Researcher: A tyrosine on one helix of our target, a hemerythrin-like domain-containing protein from Clostridium, sits among hydrophobic side chains of a 94-residue minibinder.

The target is: MIKWDNSYNIGIETIDEQHKYLFKLCRDLEILLETPNAIYKVDDALKIICDFRNYITYHFYYEEMYFSMVRYNYLADHIAEHKEFKKKILDINVSNFYKENYDELQTLINFLYGWIFEHITKKDINLKTLVE

The starting binder is: MKKIKELLEEVDEFMKENGLVPASDDPNVESVEVIIENGEPTRVAYDENGKVLSKHSELDFLKIFLENPDKFSLGDKDMRRALEIRFKQLKKEQ

Modelled complex:
């Protein structure tokens, strides 16, 4: 079960709130998979994926702004990671999200959650030491 | 057959027209910096020749999202509330 834990906070309130919301969107997708009648849930899943992609654009914009403010030495590397993730998200084929293609939606959820979890806990956490 | 990109093209075009594209999404952006302008942190994006491509504060960015709920599917109550709280917080700090 996808669940926020306060140990994931990096200490930058605005970024922590953005991370929490991205977790919520991943959890909302997970709940859709646990719900019967997946065929009628495709539109709901697409809405959540669109909300995730729109919010991740805001989140990346804000992170790039903040990292520039604190003169983060690896900003270019971080931008490259954002670019790679965004490319993968945009290449997702949503026509495969019919009931018989349930495994593809689960694969997408695992990818989104796995990336955001690693992004927060392995990479953004390094900012803790720069601002504190 | 359809990709997320095809479904979000309208939003992507809107964001691009308003210069609200992260450096990670815009090959024309060579560098970004944040300056303090009128007491407000402001992101400035530059091309390879040093020409300013865009300039936006966080407040400007949030305003565009909050004023265009249909484009951004802000029908999710919790997402909209989080953005409104941040917007009000920034207004107080100004």
């Amino acid at each position: 079960m996808i669940k926020w834990d306060n140990s994931y906070n990096i200490g930058i309130e605005t970024i922590d709130e953005q991370h929490k919301y991205l977790f919520k969107l991943c959890r909302d997708l997970e709940i859709l998979l646990e719900t019967p009648n997946a065929i009628y849930k495709v539109d709901d899943a697409l809405k959540i994926i669109c909300d995730f992609r729109n919010y991740i654009t805001y989140h990346f914009y804000y992170e790039e702004m903040y990292f520039s403010m604190v003169r983060y030495n690896y900003l270019a590397d971080h931008i490259a990671e954002h670019k790679e993730f965004k490319k993968k998200i945009l290449d997702i084929n949503v026509s495969n999200f019919y009931k018989e293609n349930y495994d593809e939606l689960q694969t997408l959820i695992n990818f989104l959650y796995g990336w955001i979890f690693e992004h927060i806990t392995k990479k953004d956490i390094n900012l803790k030491t720069l601002v504190e | 057959m359809k990709k997320i990109k095809e479904l979000l093209e309208e939003v992507d075009e809107f964001m691009k027209e308003n210069g609200l594209v992260p450096a990670s999404d815009d090959p024309n952006v060579e560098s970004v910096e944040v300056i303090i302008e009128n007491g407000e942190p402001t992101r400035v994006a530059y091309d390879e020749n040093g020409k300013v491509l865009s300039k936006h504060s966080e407040l400007d960015f949030l305003k565009i999202f909050l004023e265009n709920p249909d484009k951004f599917s802000l029908g999710d109550k919790d997402m909209r509330r989080a953005l409104e709280i941040r917007f009000k917080q920034l207004k107080k700090e100004q």

Modeller: That is target Y58, met by binder F61, L62, F65 and L83. Every structure and binding outcome here is predicted, not measured.

Researcher: Each mutant builds on the best design so far. Does E58D bind more tightly or more loosely than the start?

Modeller: More loosely, by prediction. Binder E58, in helix 2, rests against target Y62 and M65, and the mutant has no reliable pose. Aspartate keeps the charge but is shorter, so reach probably matters.

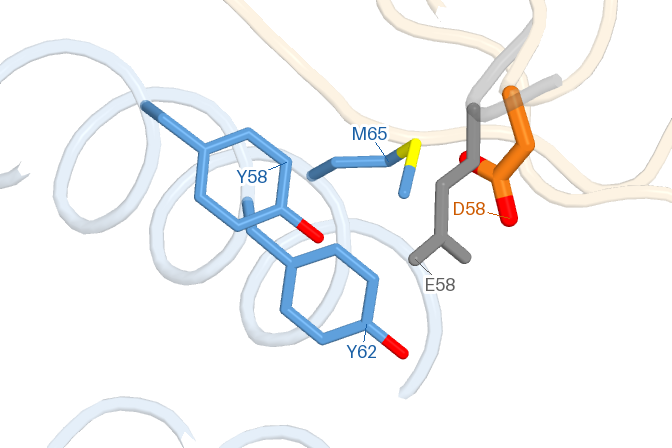
E58D overlaid on the earlier pose, with the old side chain gray, the new orange, and target Y58, Y62 and M65 blue. Only one of the repeated predictions is pictured each time, with dashes for its possible hydrogen bonds; the description keeps to bonds found in a majority of the models.

Researcher: Is binding worse or better with P22R?

Modeller: Predicted worse. This loop proline lies against target T57, F60 and Y61; with arginine, placement becomes uncertain. A long, charged side chain may suit that largely aromatic patch poorly.

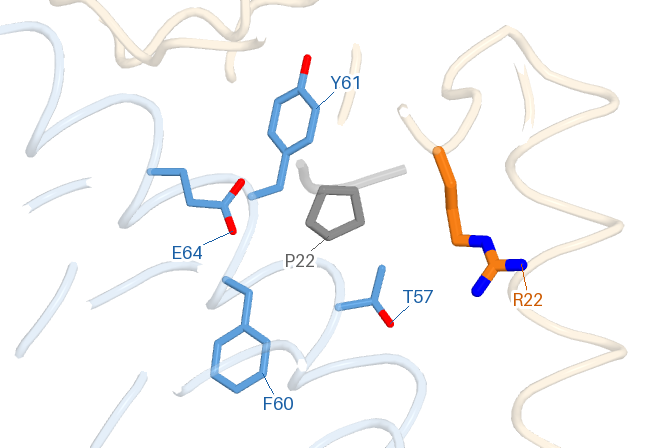
P22R overlaid on the earlier pose, beside target T57, F60 and Y61.

Researcher: Can S24V out-bind the start?

Modeller: No, it is expected to fall short. The loop serine hydrogen-bonds to target E64 and touches I79, H82 and K83. The mutant docks unconvincingly, perhaps because valine's side chain cannot hydrogen-bond.

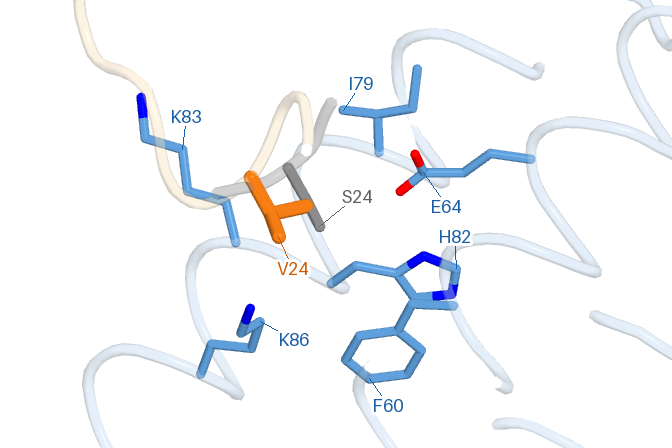
S24V with target E64, I79, H82 and K83.

Researcher: Does S73I favour binding or disfavour it?

Modeller: The prediction favours it, so it is carried forward. The loop serine contacts target D51, which isoleucine only grazes, so that contact doesn't explain the gain. Elsewhere, binder L8, E58 and F61 pick up target L90, Y58 and T57 respectively, while some other contacts lapse.

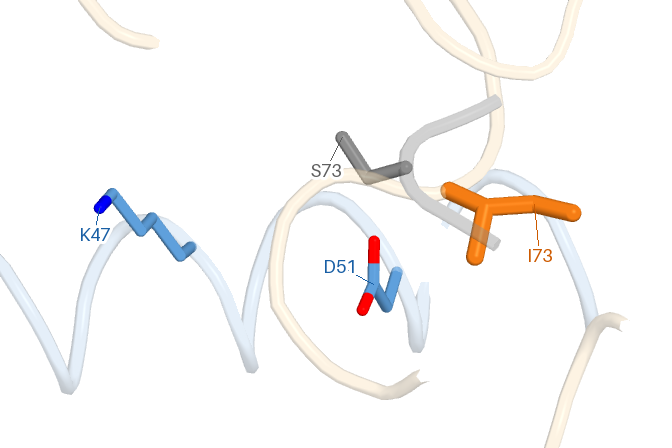
S73I with target K47 and D51.

Researcher: How would you describe the impact of F61M?

Modeller: Strongly negative, as modelled. Binder F61, in helix 2, nestles against target T57, Y58 and Y61. Methionine leaves the pose unresolved, suggesting that those tyrosines need a flat, rigid ring here.

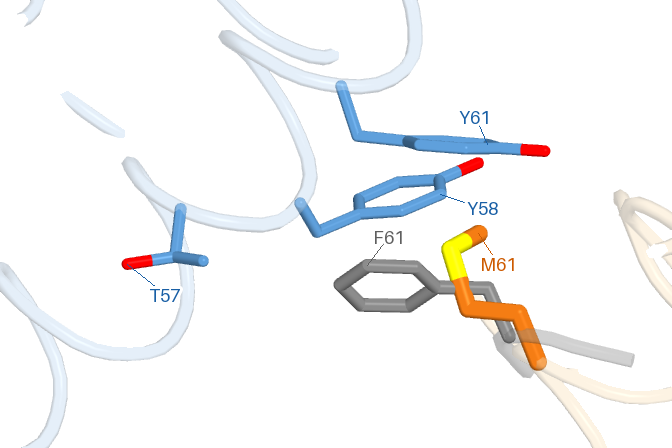
F61M overlaid on the earlier pose, beside target T57, Y58 and Y61.

Researcher: Does the I73Q mutant hold on more tightly?

Modeller: Seemingly not; its predicted grip loosens sharply. Isoleucine hardly reaches target D51, yet glutamine gives no dependable pose. A hydrophobic residue may help shape this binder loop.

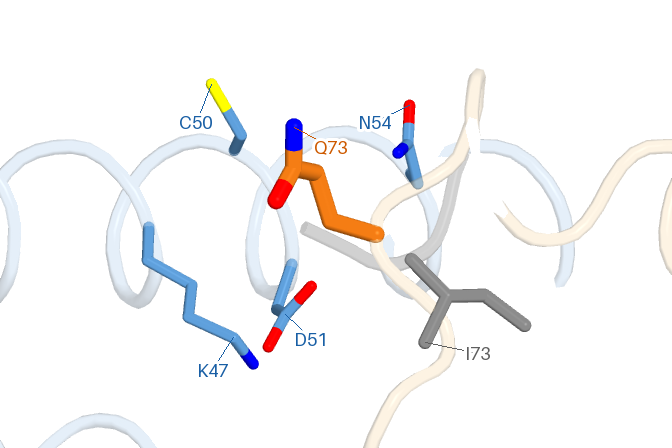
I73Q with target K47, C50, D51 and N54.

Researcher: Is H56V tighter or looser than the best design so far?

Modeller: Much looser, the prediction says. Binder H56, in strand 3, leans on target Y61 and shares a backbone hydrogen bond with it; valine scarcely touches it. Binder E58 also loses target Y58 and Y62, so the damage seems to spread across the tyrosine patch.

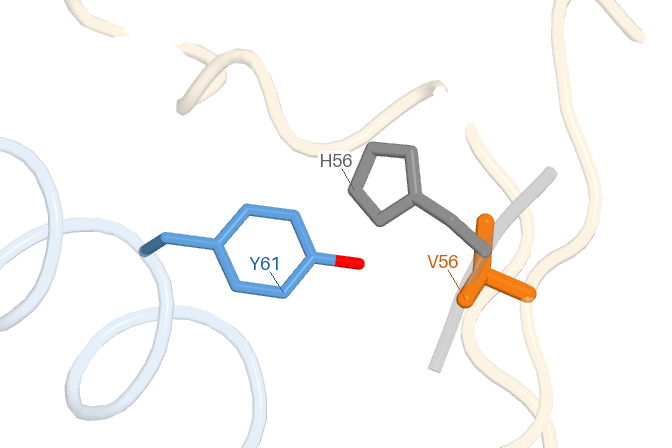
H56V with target Y61.

Researcher: Is binding better or worse with D12E?

Modeller: Far worse, as computed. Binder D12, in helix 1, forms a salt bridge with target R53, and the mutant cannot be placed reliably. The charge is unchanged, so the extra length probably spoils the geometry.

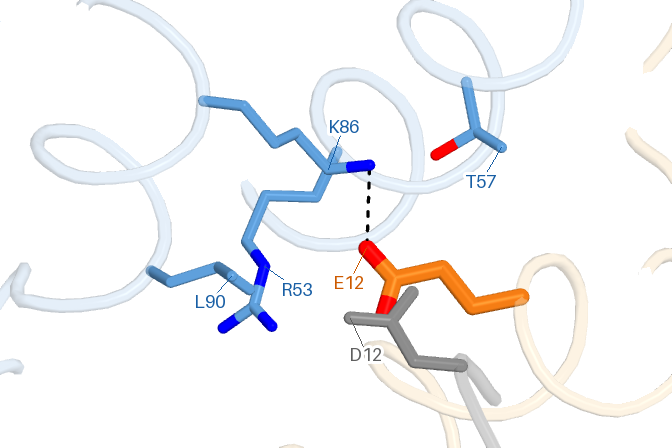
D12E with target R53, T57, K86 and L90.

Researcher: Can P22L out-bind the best design so far?

Modeller: Yes, by prediction, and it is kept. Leucine retains the loop proline's contacts with target T57 and Y61, while binder R43 gains a salt bridge to target E64. Given arginine's result, nonpolar character may be what suits this spot.

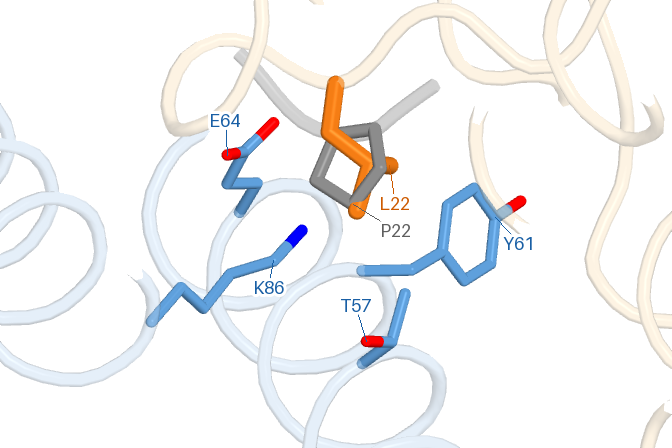
P22L with target T57, Y61 and E64.

Researcher: Do S24V and E58A together favour binding?

Modeller: They are predicted to disfavour it heavily. Binder S24 contacts target E64 and H82, while binder E58 hydrogen-bonds to target Y58 and lies against Y61 and Y62. With both polar side chains gone, no trustworthy pose emerges, and the blame cannot be apportioned.

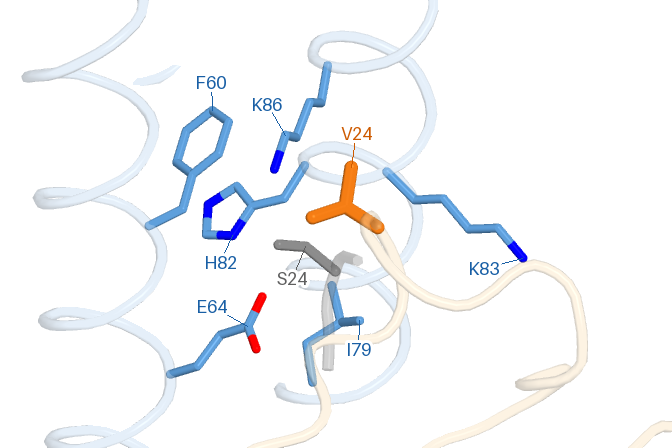
S24V from the double mutant, with target E64, H82 and K83.

Researcher: What impact does F65M have?

Modeller: Most likely positive, according to the prediction, and it stays. In helix 2, methionine touches target N54 and Y58 just as phenylalanine does, and binder L22 gains contact with target E64. A flexible side chain may fit more comfortably here.

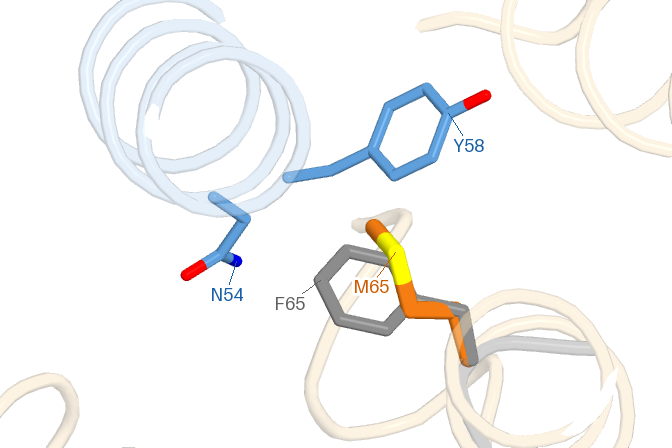
F65M with target N54 and Y58.

Researcher: Does M79R hold the target more tightly?

Modeller: Apparently not; its modelled grip is far weaker. Binder M79, in helix 3, sits against target Y21, D51 and Y55. Arginine keeps both tyrosines but loses D51 and a backbone hydrogen bond to Y21. Partly burying a charge there may be costly.

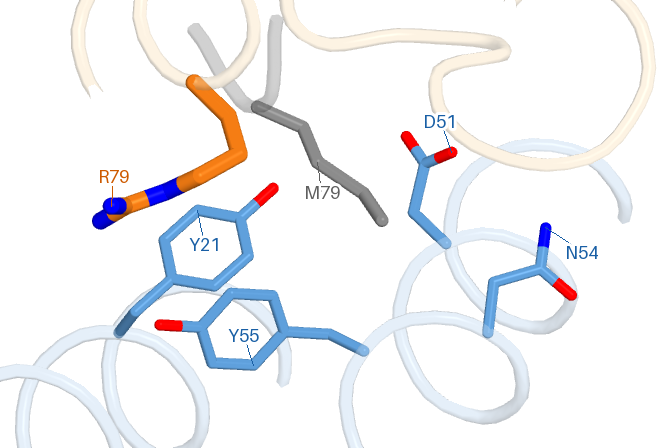
M79R with target Y21, D51 and Y55.

Researcher: Does I4E bind more tightly or more loosely?

Modeller: More loosely, as predicted. Binder I4, in helix 1, touches target C50 and V94. Glutamate keeps those and adds target L46 and a salt bridge to R53, but the pose shifts and binder D12 loses its own bridge to R53. The two acids may compete.

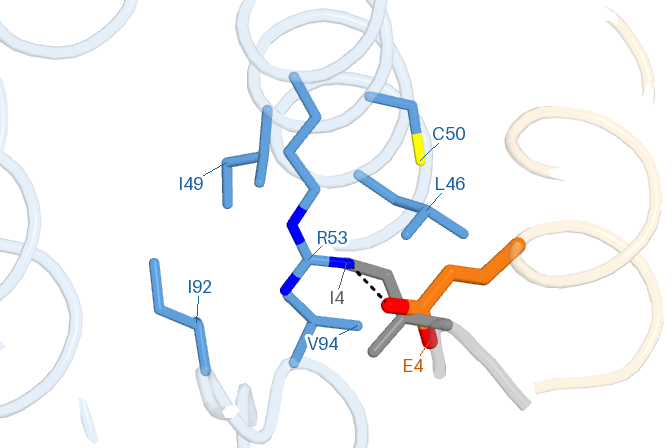
I4E with target L46, C50, R53 and V94.

Researcher: Is binding worse or better with A82F?

Modeller: Neither; it is predicted to be about unchanged, so alanine stays. Either residue at this helix 3 position touches target Y21, and the ring finds no new partner.

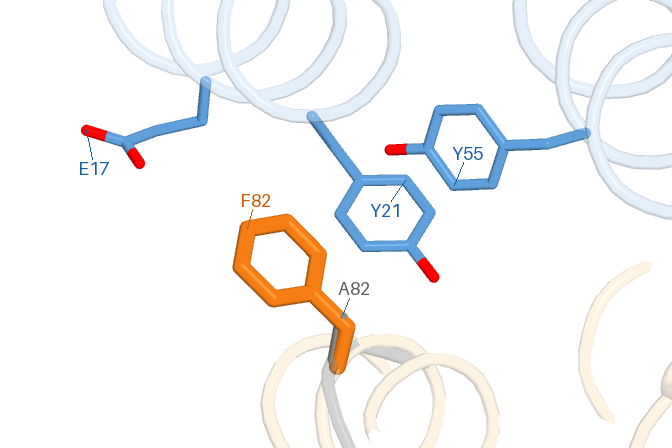
A82F with target E17, Y21 and Y55.

Researcher: Can E58A with F61P out-bind the best design so far?

Modeller: No, it is computed to fall far short. The original pair covers target T57, Y58, Y61 and Y62, and the mutant lacks a credible pose. Both side chains shrink, and proline may also distort helix 2, though these effects aren't separated.

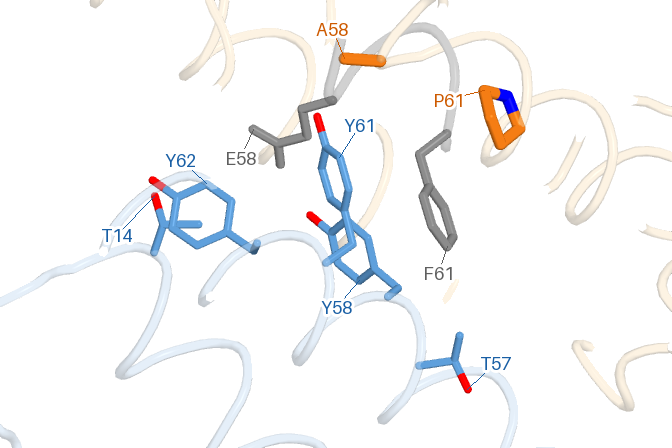
E58A and F61P overlaid on the earlier pose, beside target T57, Y58, Y61 and Y62.

Researcher: Do E9K and S24Q favour binding or disfavour it?

Modeller: Together they favour it in the prediction, and both are carried forward. In helix 1, E9 touches target L90, which lysine merely brushes. At loop position 24, glutamine trades target E64, H82 and K83 for T57, F60 and K86, hydrogen-bonding to K86 and the T57 backbone. Binder K5 gains a salt bridge to target D91, while binder L22 loses contacts. Neither mutation can take the credit alone.

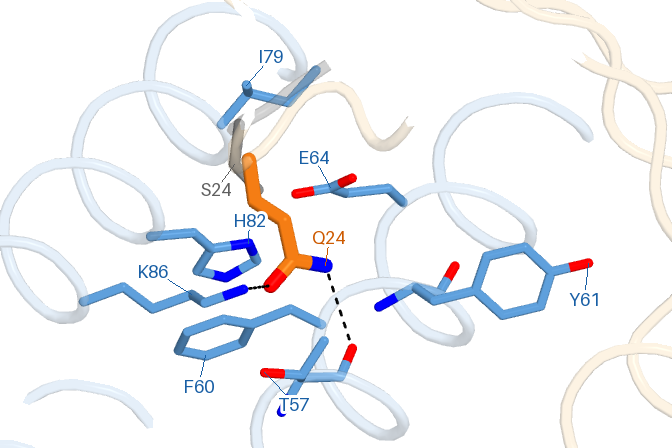
S24Q with target T57, F60, E64 and K86.

Researcher: How would you describe the impact of P27I with R86H?

Modeller: Very negative, as modelled, with no clear pose. Binder P27, in a loop, only skims target K83, whereas R86, in helix 3, hydrogen-bonds to target T14. Histidine may be too short, or the loop may need proline's rigidity.

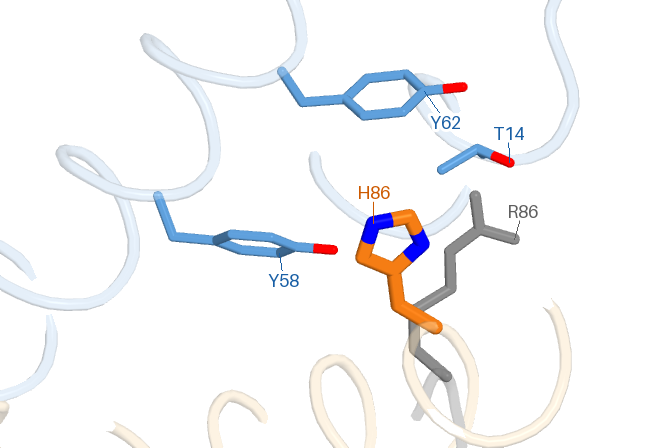
R86H overlaid on the earlier pose, beside target T14, Y58 and Y62.

Researcher: Does the E58G mutant hold on more tightly?

Modeller: Seemingly not; its computed grip loosens greatly and its placement is uncertain. Glycine removes the side chain that hydrogen-bonds to target Y58 and touches Y62, and may also destabilise helix 2.

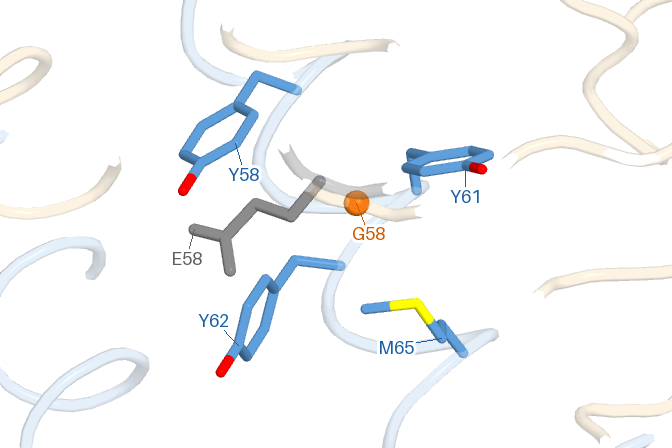
E58G with target Y58, Y61 and Y62.

Researcher: Is E58I with M79I tighter or looser?

Modeller: Far looser, by prediction, without a settled pose. Isoleucine cannot supply glutamate's hydrogen bond to target Y58, and its branching may fit poorly where binder M79 meets target Y21, D51, N54 and Y55. Either mutation could be responsible, or both.

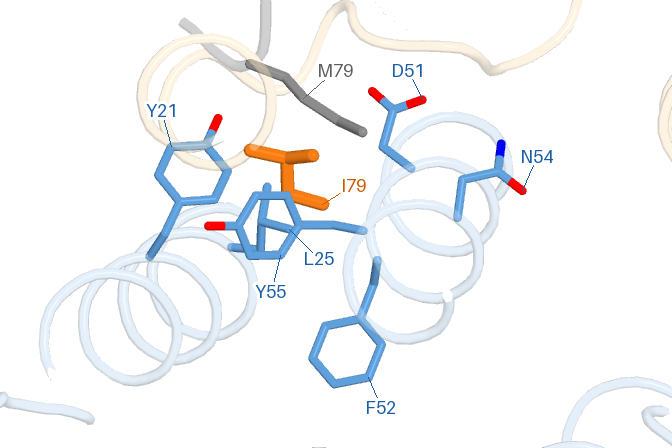
M79I overlaid on the earlier pose, beside target Y21, D51, N54 and Y55.

Researcher: Which design ranks best overall?

Modeller: The one carrying E9K, P22L, S24Q, F65M and S73I. Its predicted binding is far better than the start's, and its interface is modelled with confidence.

Its sequence is: MKKIKELLKEVDEFMKENGLVLAQDDPNVESVEVIIENGEPTRVAYDENGKVLSKHSELDFLKIMLENPDKFILGDKDMRRALEIRFKQLKKEQ

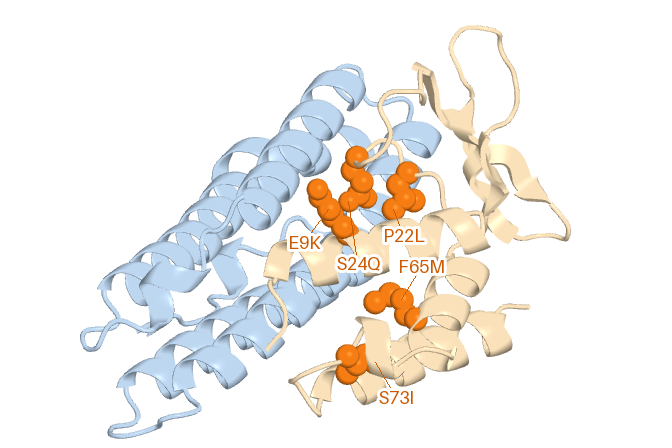
The whole final complex, target pale blue and binder pale orange, with side chains that differ from the start as orange spheres.

Researcher: What does this target want from a binder?

Modeller: The predictions favour close cover of target Y58, Y61 and Y62, using binder histidine at 56, glutamate at 58 and phenylalanine at 61, with flexible methionine at 65. Around that centre, they favour binder M79 against target Y21 and Y55, binder D12 paired with target R53, and nonpolar binder I4 beside target C50 and V94. In the binder's loops they prefer hydrophobic residues at 22 and 73 and a hydrogen-bonding side chain at 24, though glutamine there is seen only alongside K9.

They argue against introducing charge at binder positions 4, 22 or 79, shortening 58, or removing the rings at 56 and 61. Even swapping aspartate and glutamate at 12 or 58 weakens predicted binding, so matching charge is not enough: length has to fit too.